The target is the O-methyltransferase MdmC from leotiomyceta.

Target sequence: MAPKSPPTITASPRVISLLDKLHSQSQAQESTLSMYTFWIVYLLKSFFFGNFWSKKNDDYMRDKFIALEREKCEFIYLLARTIGARYIVEAGTSFGVSTTYLALAAGQNAHTQSARLEAKVIATEKEASKAAKARENWRIAGQEVEPWIKLLEGDLLETLPNELNNMDSIDMLLLDIWTPLALPTLQLLKPKLRPGAIVITDLTQIARGLYKELLDYIHDPKNGFRTMTTPFSGGLEMTVYLPEC

Starting nanobody, numbered sequentially along the chain: EVQLLESGGGEVQPGGSLRLSCAASGFTISDYVMSWYRQAPGKQREWVSTIFLGGFTYYAESVKGRFTISRDNAKNTLYLQMSSLRAEDTAVYYCATYGPPSGPNLPPNRGIYWGQGTLVTVKP

This is the structural model for those sequences.
Amino acid sequence: MAPKSPPTITASPRVISLLDKLHSQSQAQESTLSMYTFWIVYLLKSFFFGNFWSKKNDDYMRDKFIALEREKCEFIYLLARTIGARYIVEAGTSFGVSTTYLALAAGQNAHTQSARLEAKVIATEKEASKAAKARENWRIAGQEVEPWIKLLEGDLLETLPNELNNMDSIDMLLLDIWTPLALPTLQLLKPKLRPGAIVITDLTQIARGLYKELLDYIHDPKNGFRTMTTPFSGGLEMTVYLPEC
Amino acid sequence: EVQLLESGGGEVQPGGSLRLSCAASGFTISDYVMSWYRQAPGKQREWVSTIFLGGFTYYAESVKGRFTISRDNAKNTLYLQMSSLRAEDTAVYYCATYGPPSGPNLPPNRGIYWGQGTLVTVKP
């Protein structure tokens, strides 16, 4: 067997240890029979009744710890470093795992690109219990991560419109939220996307039926996007805002 | 030139109703996300409601069930139907859009195009 590769991200042992713990916890949660049953029932209801996400679905997911896979997070970190992203929006923060990678990258880019050390990751989370845990995780991660994050608690379609006046531009957008909210969130934030900004959406291949409206929108070149599905598990959509292409 | 002109504000009793209109020119309203905001005296402008390209609508919790956003694409006009009005709804109401071209290849994003506003006063 090949030896393990060196770490993909540059971070203190404190941050690396935290991320190892959080990814292990998330992976254990995803493997339960209860989680498979939940998603099968949801997909069947969505097939027969359309979008069928209810308070009962929200209540079930409230205490579940599901994070974006490590390989996807590492890819997103490297992508943020490559484009020099300093202003990032994350729609769907959950327990703050992917946020940690985004904040790490944004902060490192600020130190190389900004005399005023300016960067910001706008994170969003509706569930108060998840938001509280995310804040705890970022506090544990420390100064490499926590200072770069502004968490908007509540319904993102309500909180983001109020935040838009405070935003100059967006270098990167991560859409890791309930699938019917992905297109409205993108449409709302589109005026703030700079040319060359990157939008990442998880699970676009496996959930392509649920993502139909989003996929139709980003594949129509009149909307100013160019997009491809990268071969991560379930498909990770990489979309670039190129309004003059 | 992009222009948004609000009308329909006025005084109303608690529990009353008003319909606000926003006539748009310089762009086709159905191609853009459209919103209503409001600003009470001494407060920051706050979001009220949004209508998206496909007709999906969304509301601030404080107005959900009482306000209805709609548009008439033939008249290029956005509407806000307000009912069950309360004193806390007193504000200047602004029509807004997120997206008429602000620049062809440059990221000078001024964000949101605003109308001049229309005053709604709900008597105590």
């Amino acid at each position: 067997m090949a030896p393990k590769s060196p770490p993909t991200i540059t971070a203190s042992p404190r941050v690396i240890s935290l991320l190892d713990k959080l990814h292990s916890q998330s992976q254990a949660q995803e493997s339960t029979l209860s989680m498979y049953t939940f998603w099968i029932v949801y997909l069947l209801k969505s097939f027969f009744f359309g979008n069928f996400w209810s308070k009962k679905n929200d209540d079930y997911m409230r205490d579940k710890f599901i994070a974006l896979e490590r390989e996807k997070c590492e890819f997103i970190y490297l992508l943020a470093r490559t484009i020099g992203a300093r202003y990032i929006v994350e729609a769907g923060t959950s327990f703050g795992v992917s946020t940690t990678y985004l904040a790490l990258a944004a902060g490192q880019n600020a130190h190389t690109q900004s005399a005023r050390l300016e960067a910001k990751v706008i994170a969003t989370e509706k569930e108060a219990s998840k938001a509280a845990k995310a804040r705890e995780n970022w506090r544990i991660a420390g100064q490499e991560v926590e200072p770069w994050i502004k968490l908007l608690e509540g319904d993102l379609l309500e909180t983001l419109p109020n935040e838009l006046n405070n935003m100059d531009s967006i270098d990167m957008l991560l859409l890791d939220i309930w699938t019917p909210l992905a297109l409205p969130t993108l449409q709302l934030l589109k005026p703030k996307l700079r040319p060359g900004a990157i939008v990442i959406t998880d699970l676009t291949q496996i959930a392509r039926g649920l993502y139909k409206e989003l996929l139709d929108y980003i594949h129509d070149p009149k909307n100013g996007f160019r997009t491809m599905t990268t071969p991560f598990s379930g498909g990770l959509e990489m979309t670039v805002y190129l309004p003059e292409c | 030139e992009v222009q948004l002109l609000e009308s329909g504000g006025g005084e109303v009793q608690p529990g009353g109703s008003l319909r606000l209109s926003c006539a748009a020119s310089g762009f086709t309203i159905s191609d853009y996300v459209m919103s209503w905001y409001r600003q009470a005296p001494g407060k920051q402008r706050e979001w009220v409601s949004t209508i998206f390209l496909g007709g999906f609508t969304y509301y601030a919790e404080s107005v959900k069930g009482r306000f209805t956003i709609s548009r008439d694409n033939a008249k290029n006009t956005l509407y806000l139907q307000m009912s069950s009005l309360r004193a806390e709804d007193t504000a200047v109401y602004y029509c807004a859009t997120y997206g008429p071209p602000s620049g062809p290849n440059l990221p000078p994003n001024r964000g949101i195009y605003w109308g001049q506003g229309t005053l709604v006063t709900v008597k105590p």

All structures and binding effects here are computed, and only experiments could confirm them.

The first mutant, N105R with N109S, is predicted to bind about as strongly as the starting design. In the binder's CDR3, Asn105 grazes target Pro195 and Asn109 rests against target Lys192. Arg105 finds no lasting partner, and Ser109 only brushes target Pro191, so the original contacts seem to matter little. The start remains the incumbent, our best design so far.

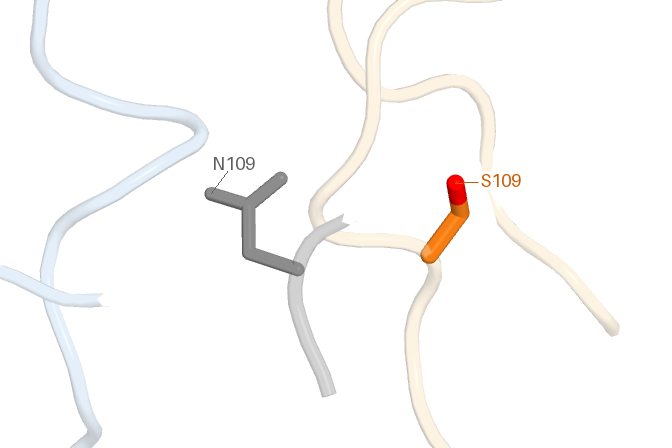
N109S, with the old binder overlaid on the new pose, the old side chain gray and the new orange; target residues, otherwise blue, are too distant to appear. In every panel, a dashed line is a polar contact in that particular model; the text counts only contacts that most of the models share.

The L53W and G99I mutations seem to hurt predicted binding badly. Leu53 in CDR2 lies against target Gln187, and Gly99 in CDR3 skims target Pro191, whereas the mutant cannot be placed reliably. Both mutations add bulk, so crowding is possible, but neither can be blamed separately.

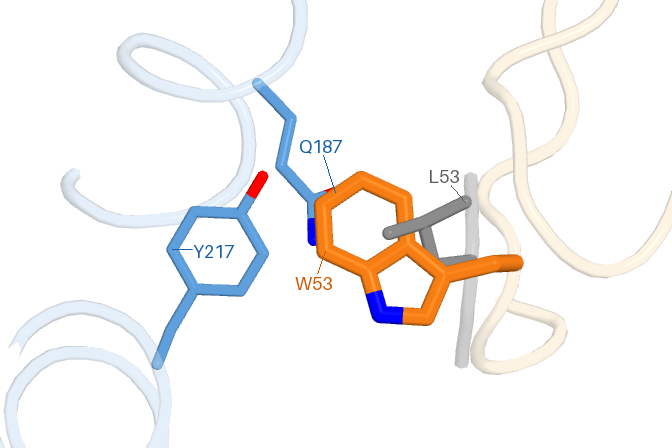
L53W, overlaid on the earlier pose, with target Gln187 and Tyr217.

Carrying L53T and Y58F, the modelled complex appears far less stable than the incumbent's. In CDR2, threonine offers target Gln187 less nonpolar surface than leucine does. Binder Tyr58 lies against target Asp155 and Leu157 and hydrogen-bonds to the aspartate, which a phenylalanine side chain cannot do. Without a dependable structure, the cause stays open.

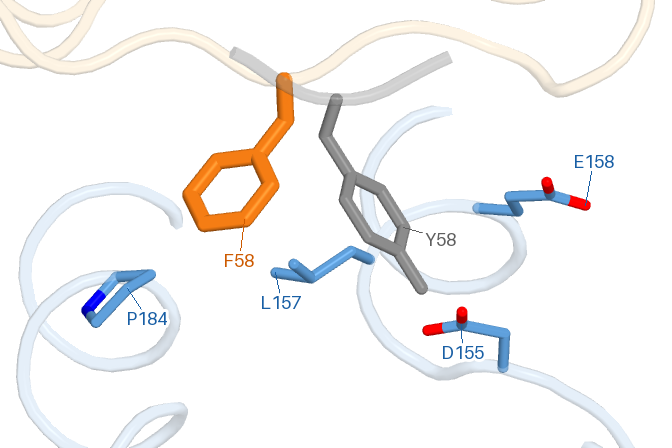
Y58F with target Asp155, Leu157, Glu158 and Pro184.

Calculations indicate that N109E with I112L favors complex formation. In CDR3, Glu109 gives up the contact with target Lys192. Binder Ile112 lightly touches target Leu164 and Asn165, while Leu112 reaches only Asn165, and framework Trp47 loses its contact with target Leu157. These losses do not explain the gain, but both mutations pass into the new incumbent.

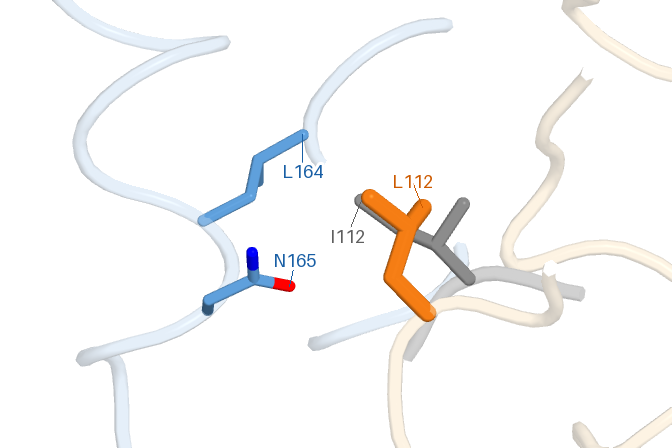
I112L with target Leu164 and Asn165.

Together, F52A and Y58N are expected to leave the binder far less able to bind. Phe52 in CDR2 sits against target Pro184, and binder Tyr58 against target Asp155 and Leu157. With both rings gone, no convincing arrangement emerges. Lost nonpolar packing is a plausible reason, though the two effects cannot be separated.

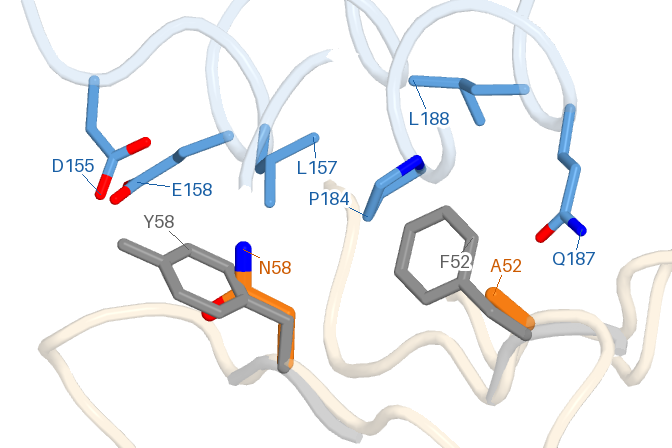
F52A and Y58N, overlaid on the earlier pose, with target residues including Asp155, Leu157 and Pro184.

Following P100D and E109N, predicted binding is enhanced. Neither CDR3 position holds a steady contact before or after, but binder Phe52 now also meets target Leu188. Replacing a rigid proline or relocating a negative charge may let the binder settle differently. This mutant becomes the incumbent, carrying P100D and I112L with the original Asn109 restored.

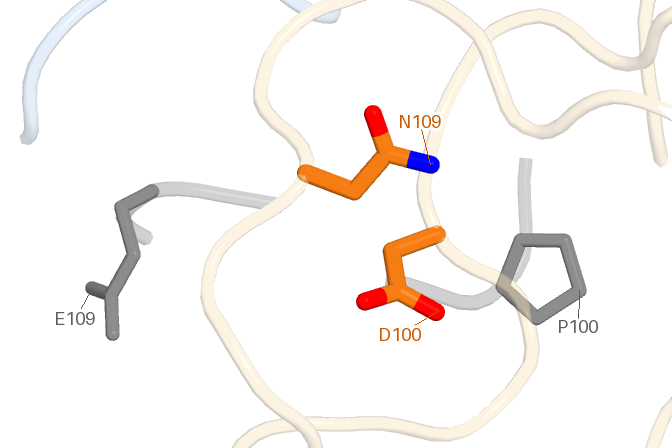
P100D and E109N, with the old binder overlaid on the new pose and no target residue near enough to show.

The mutant with F52M and G99V is predicted to bind far less strongly than the incumbent. Flexible methionine replaces the flat ring against target Pro184 and Leu188, while branched valine replaces the glycine beside target Pro191. No reliable pose results. The binder may need the ring, glycine's small size and backbone freedom, or both.

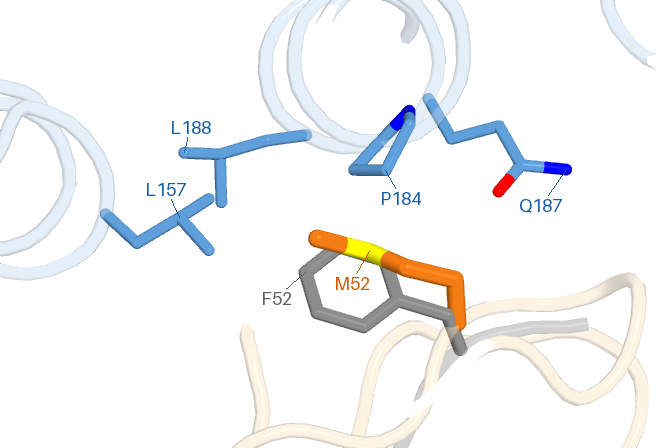
F52M with target Leu157, Pro184, Gln187 and Leu188.

Pairing Y58K with R110K seems to hurt modelled binding. Binder Lys58 forms a salt bridge with target Asp155 and still meets Leu157. Elsewhere, binder Phe52 reaches that leucine, and binder Lys64 forms a salt bridge with target Glu158. In CDR3, Arg110 grazes target Ser169 and Lys192, while Lys110 keeps only the latter. New salt bridges evidently do not guarantee a better design, and the incumbent stays.

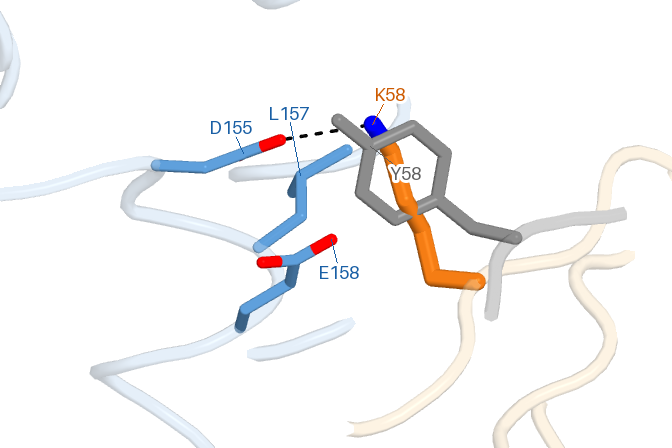
Y58K with target Asp155, Leu157 and Glu158.

With R110L and G111L, the computed complex appears much less stable. In the incumbent's CDR3, Arg110 brushes target Ser169 and Lys192, and Gly111 brushes target Pro191 and Lys192. The mutant has no trustworthy placement. The leucines remove a charge and a flexible backbone position, which may disturb the loop's shape.

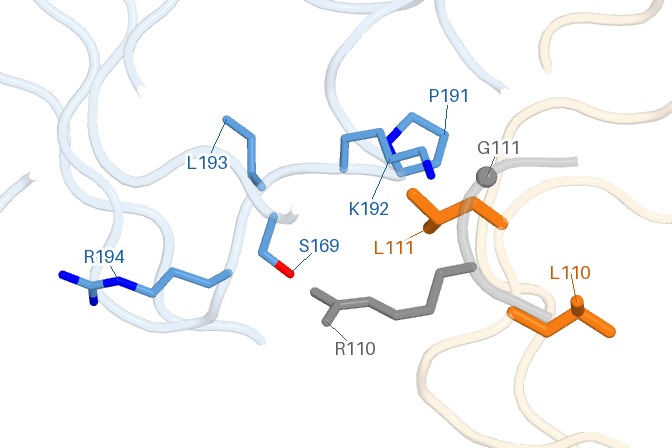
R110L and G111L, overlaid on the earlier pose, with target residues including Ser169, Pro191 and Lys192.

Calculations indicate that L106P with R110K disfavors complex formation. CDR3 position 106 has no persistent target contact as either residue, and binder Lys110 again loses the light touch on target Ser169. Binder Asn105 gains contact with target Pro243, and binder Leu112 a backbone hydrogen bond to target Asn165. Both mutants containing R110K fare worse, which casts suspicion on it without isolating it.

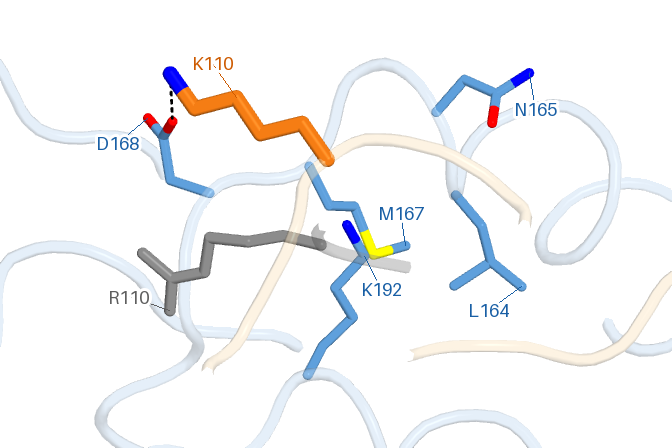
R110K, with the old binder overlaid on the new pose, and target residues including Asn165, Asp168 and Lys192.

R110L alone is expected to leave the binder less able to bind. Binder Leu110 trades arginine's glancing contacts for packing and a backbone hydrogen bond with target Lys192, so the contacts do not explain the loss. Since lysine also appears a poor substitute, arginine's reach or guanidinium group may matter beyond its charge. The steeper decline with G111L included suggests that mutation adds its own harm.

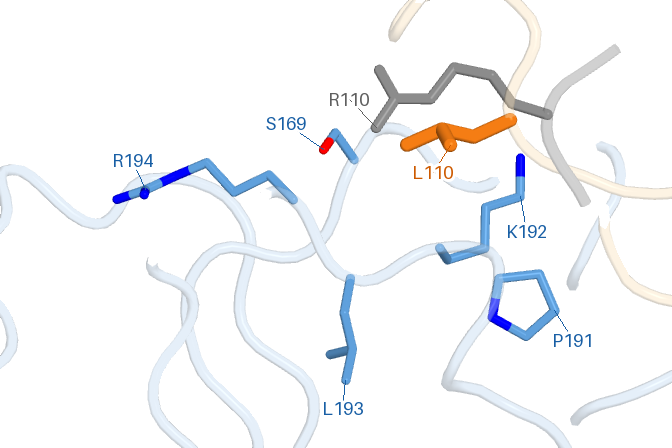
R110L with target Ser169, Pro191, Lys192, Leu193 and Arg194.

Following Y58A and P104S, predicted binding is essentially unaltered. Binder Ala58 loses the hydrogen bond and packing with target Asp155 but keeps Leu157. CDR3 position 104 has no stable contact either way, and binder Leu112 now rests against target Leu164. The incumbent stays, but its bond to Asp155 looks dispensable.

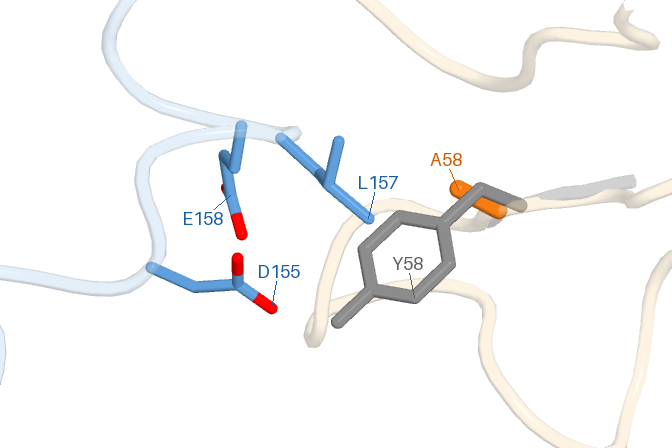
Y58A with target Asp155, Leu157 and Glu158.

The mutant with L53N and G99N is predicted to bind much more weakly than the incumbent. Binder Leu53, here lying against target Gln187 and Tyr217, turns polar, and binder Gly99 gains a side chain near target Pro191. The complex cannot be modelled confidently. Every mutant altering either position fares badly, although always with a second mutation present.

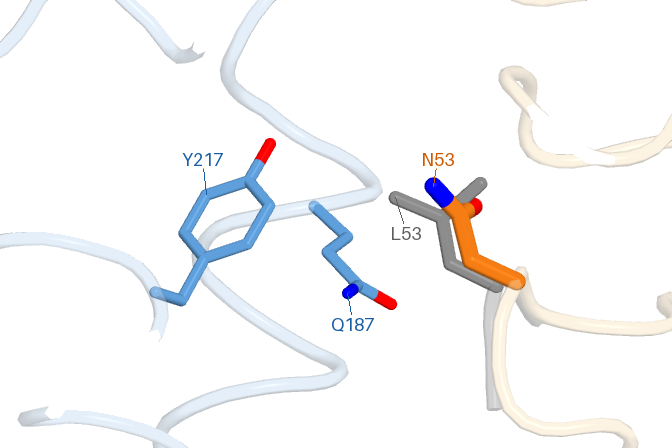
L53N, overlaid on the earlier pose, with target Gln187 and Tyr217.

Carrying Y58K and Y98F, the modelled complex appears far less stable. Tyr98 in CDR3 nestles against target Leu164, Leu188 and Pro191. Phenylalanine keeps that ring, yet no credible pose emerges. Because Lys58 could still engage target Asp155 and Leu157 in an earlier mutant, the Tyr98 hydroxyl may matter, though its contacts do not show why.

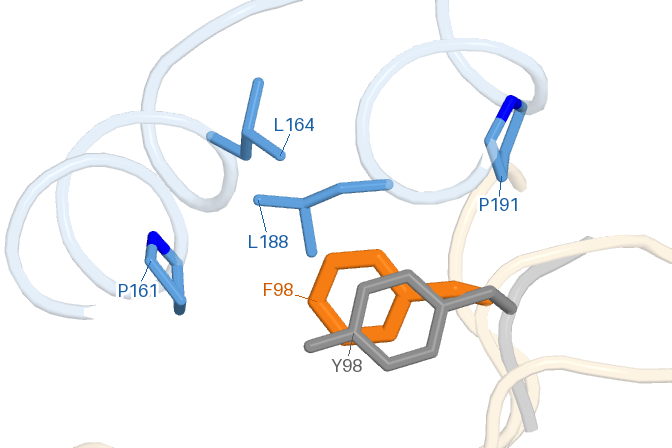
Y98F with target Pro161, Leu164, Leu188 and Pro191.

Calculations indicate that Y58S alone favors complex formation. Binder Ser58 keeps the contact with target Leu157 and gives up tyrosine's interactions with Asp155. A small polar side chain may suit this spot beside acidic target residues, although the contacts do not distinguish serine from alanine. This mutant becomes the incumbent.

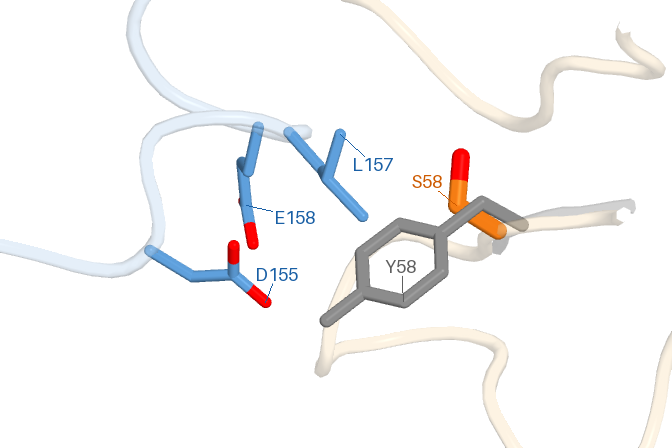
Y58S with target Asp155, Leu157 and Glu158.

The best design overall carries Y58S, P100D and I112L. It is predicted to bind far better than the start, with moderate confidence in the modelled interface.

Final sequence: EVQLLESGGGEVQPGGSLRLSCAASGFTISDYVMSWYRQAPGKQREWVSTIFLGGFTSYAESVKGRFTISRDNAKNTLYLQMSSLRAEDTAVYYCATYGDPSGPNLPPNRGLYWGQGTLVTVKP

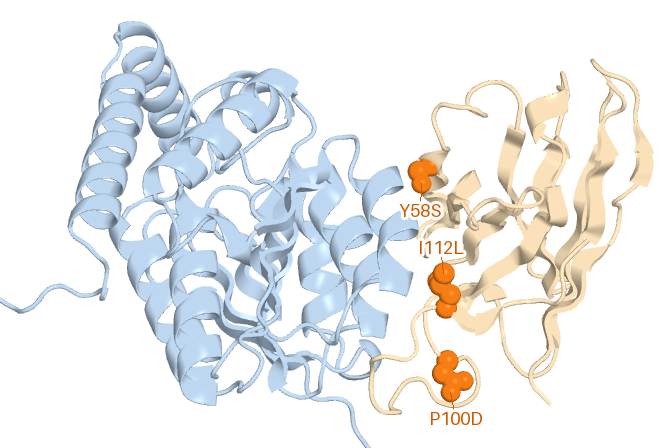
The whole complex, with the target pale blue, the binder pale orange, and the Y58S, P100D and I112L side chains as orange spheres.

The predictions favor a binder that covers the target's helical surface with aromatic and nonpolar side chains. In CDR2, Phe52 and Phe56 together cover target Leu157, Pro184 and Leu188, while Leu53 joins CDR1's Val33 against target Gln187. In CDR3, Tyr98 meets target Leu164, Leu188 and Pro191, with Leu112 also against Leu164. Framework Tyr37 and Trp47 lie on target Pro161. Hydrogen bonds involving backbone atoms link binder Tyr37, Trp47 and Glu61 to target Pro161, Asn162 and Glu158 respectively, and binder Asn109 to target Ser169 and Pro191.

On the binder, single mutations support serine over tyrosine at 58 and arginine over leucine at 110. Paired mutations, less conclusively, favor Asp100 and Leu112 and argue against replacing Phe52, Leu53 or Tyr98, or adding side chains at Gly99 or Gly111. The predictions favor preserving this nonpolar packing and these glycines over pursuing extra salt bridges.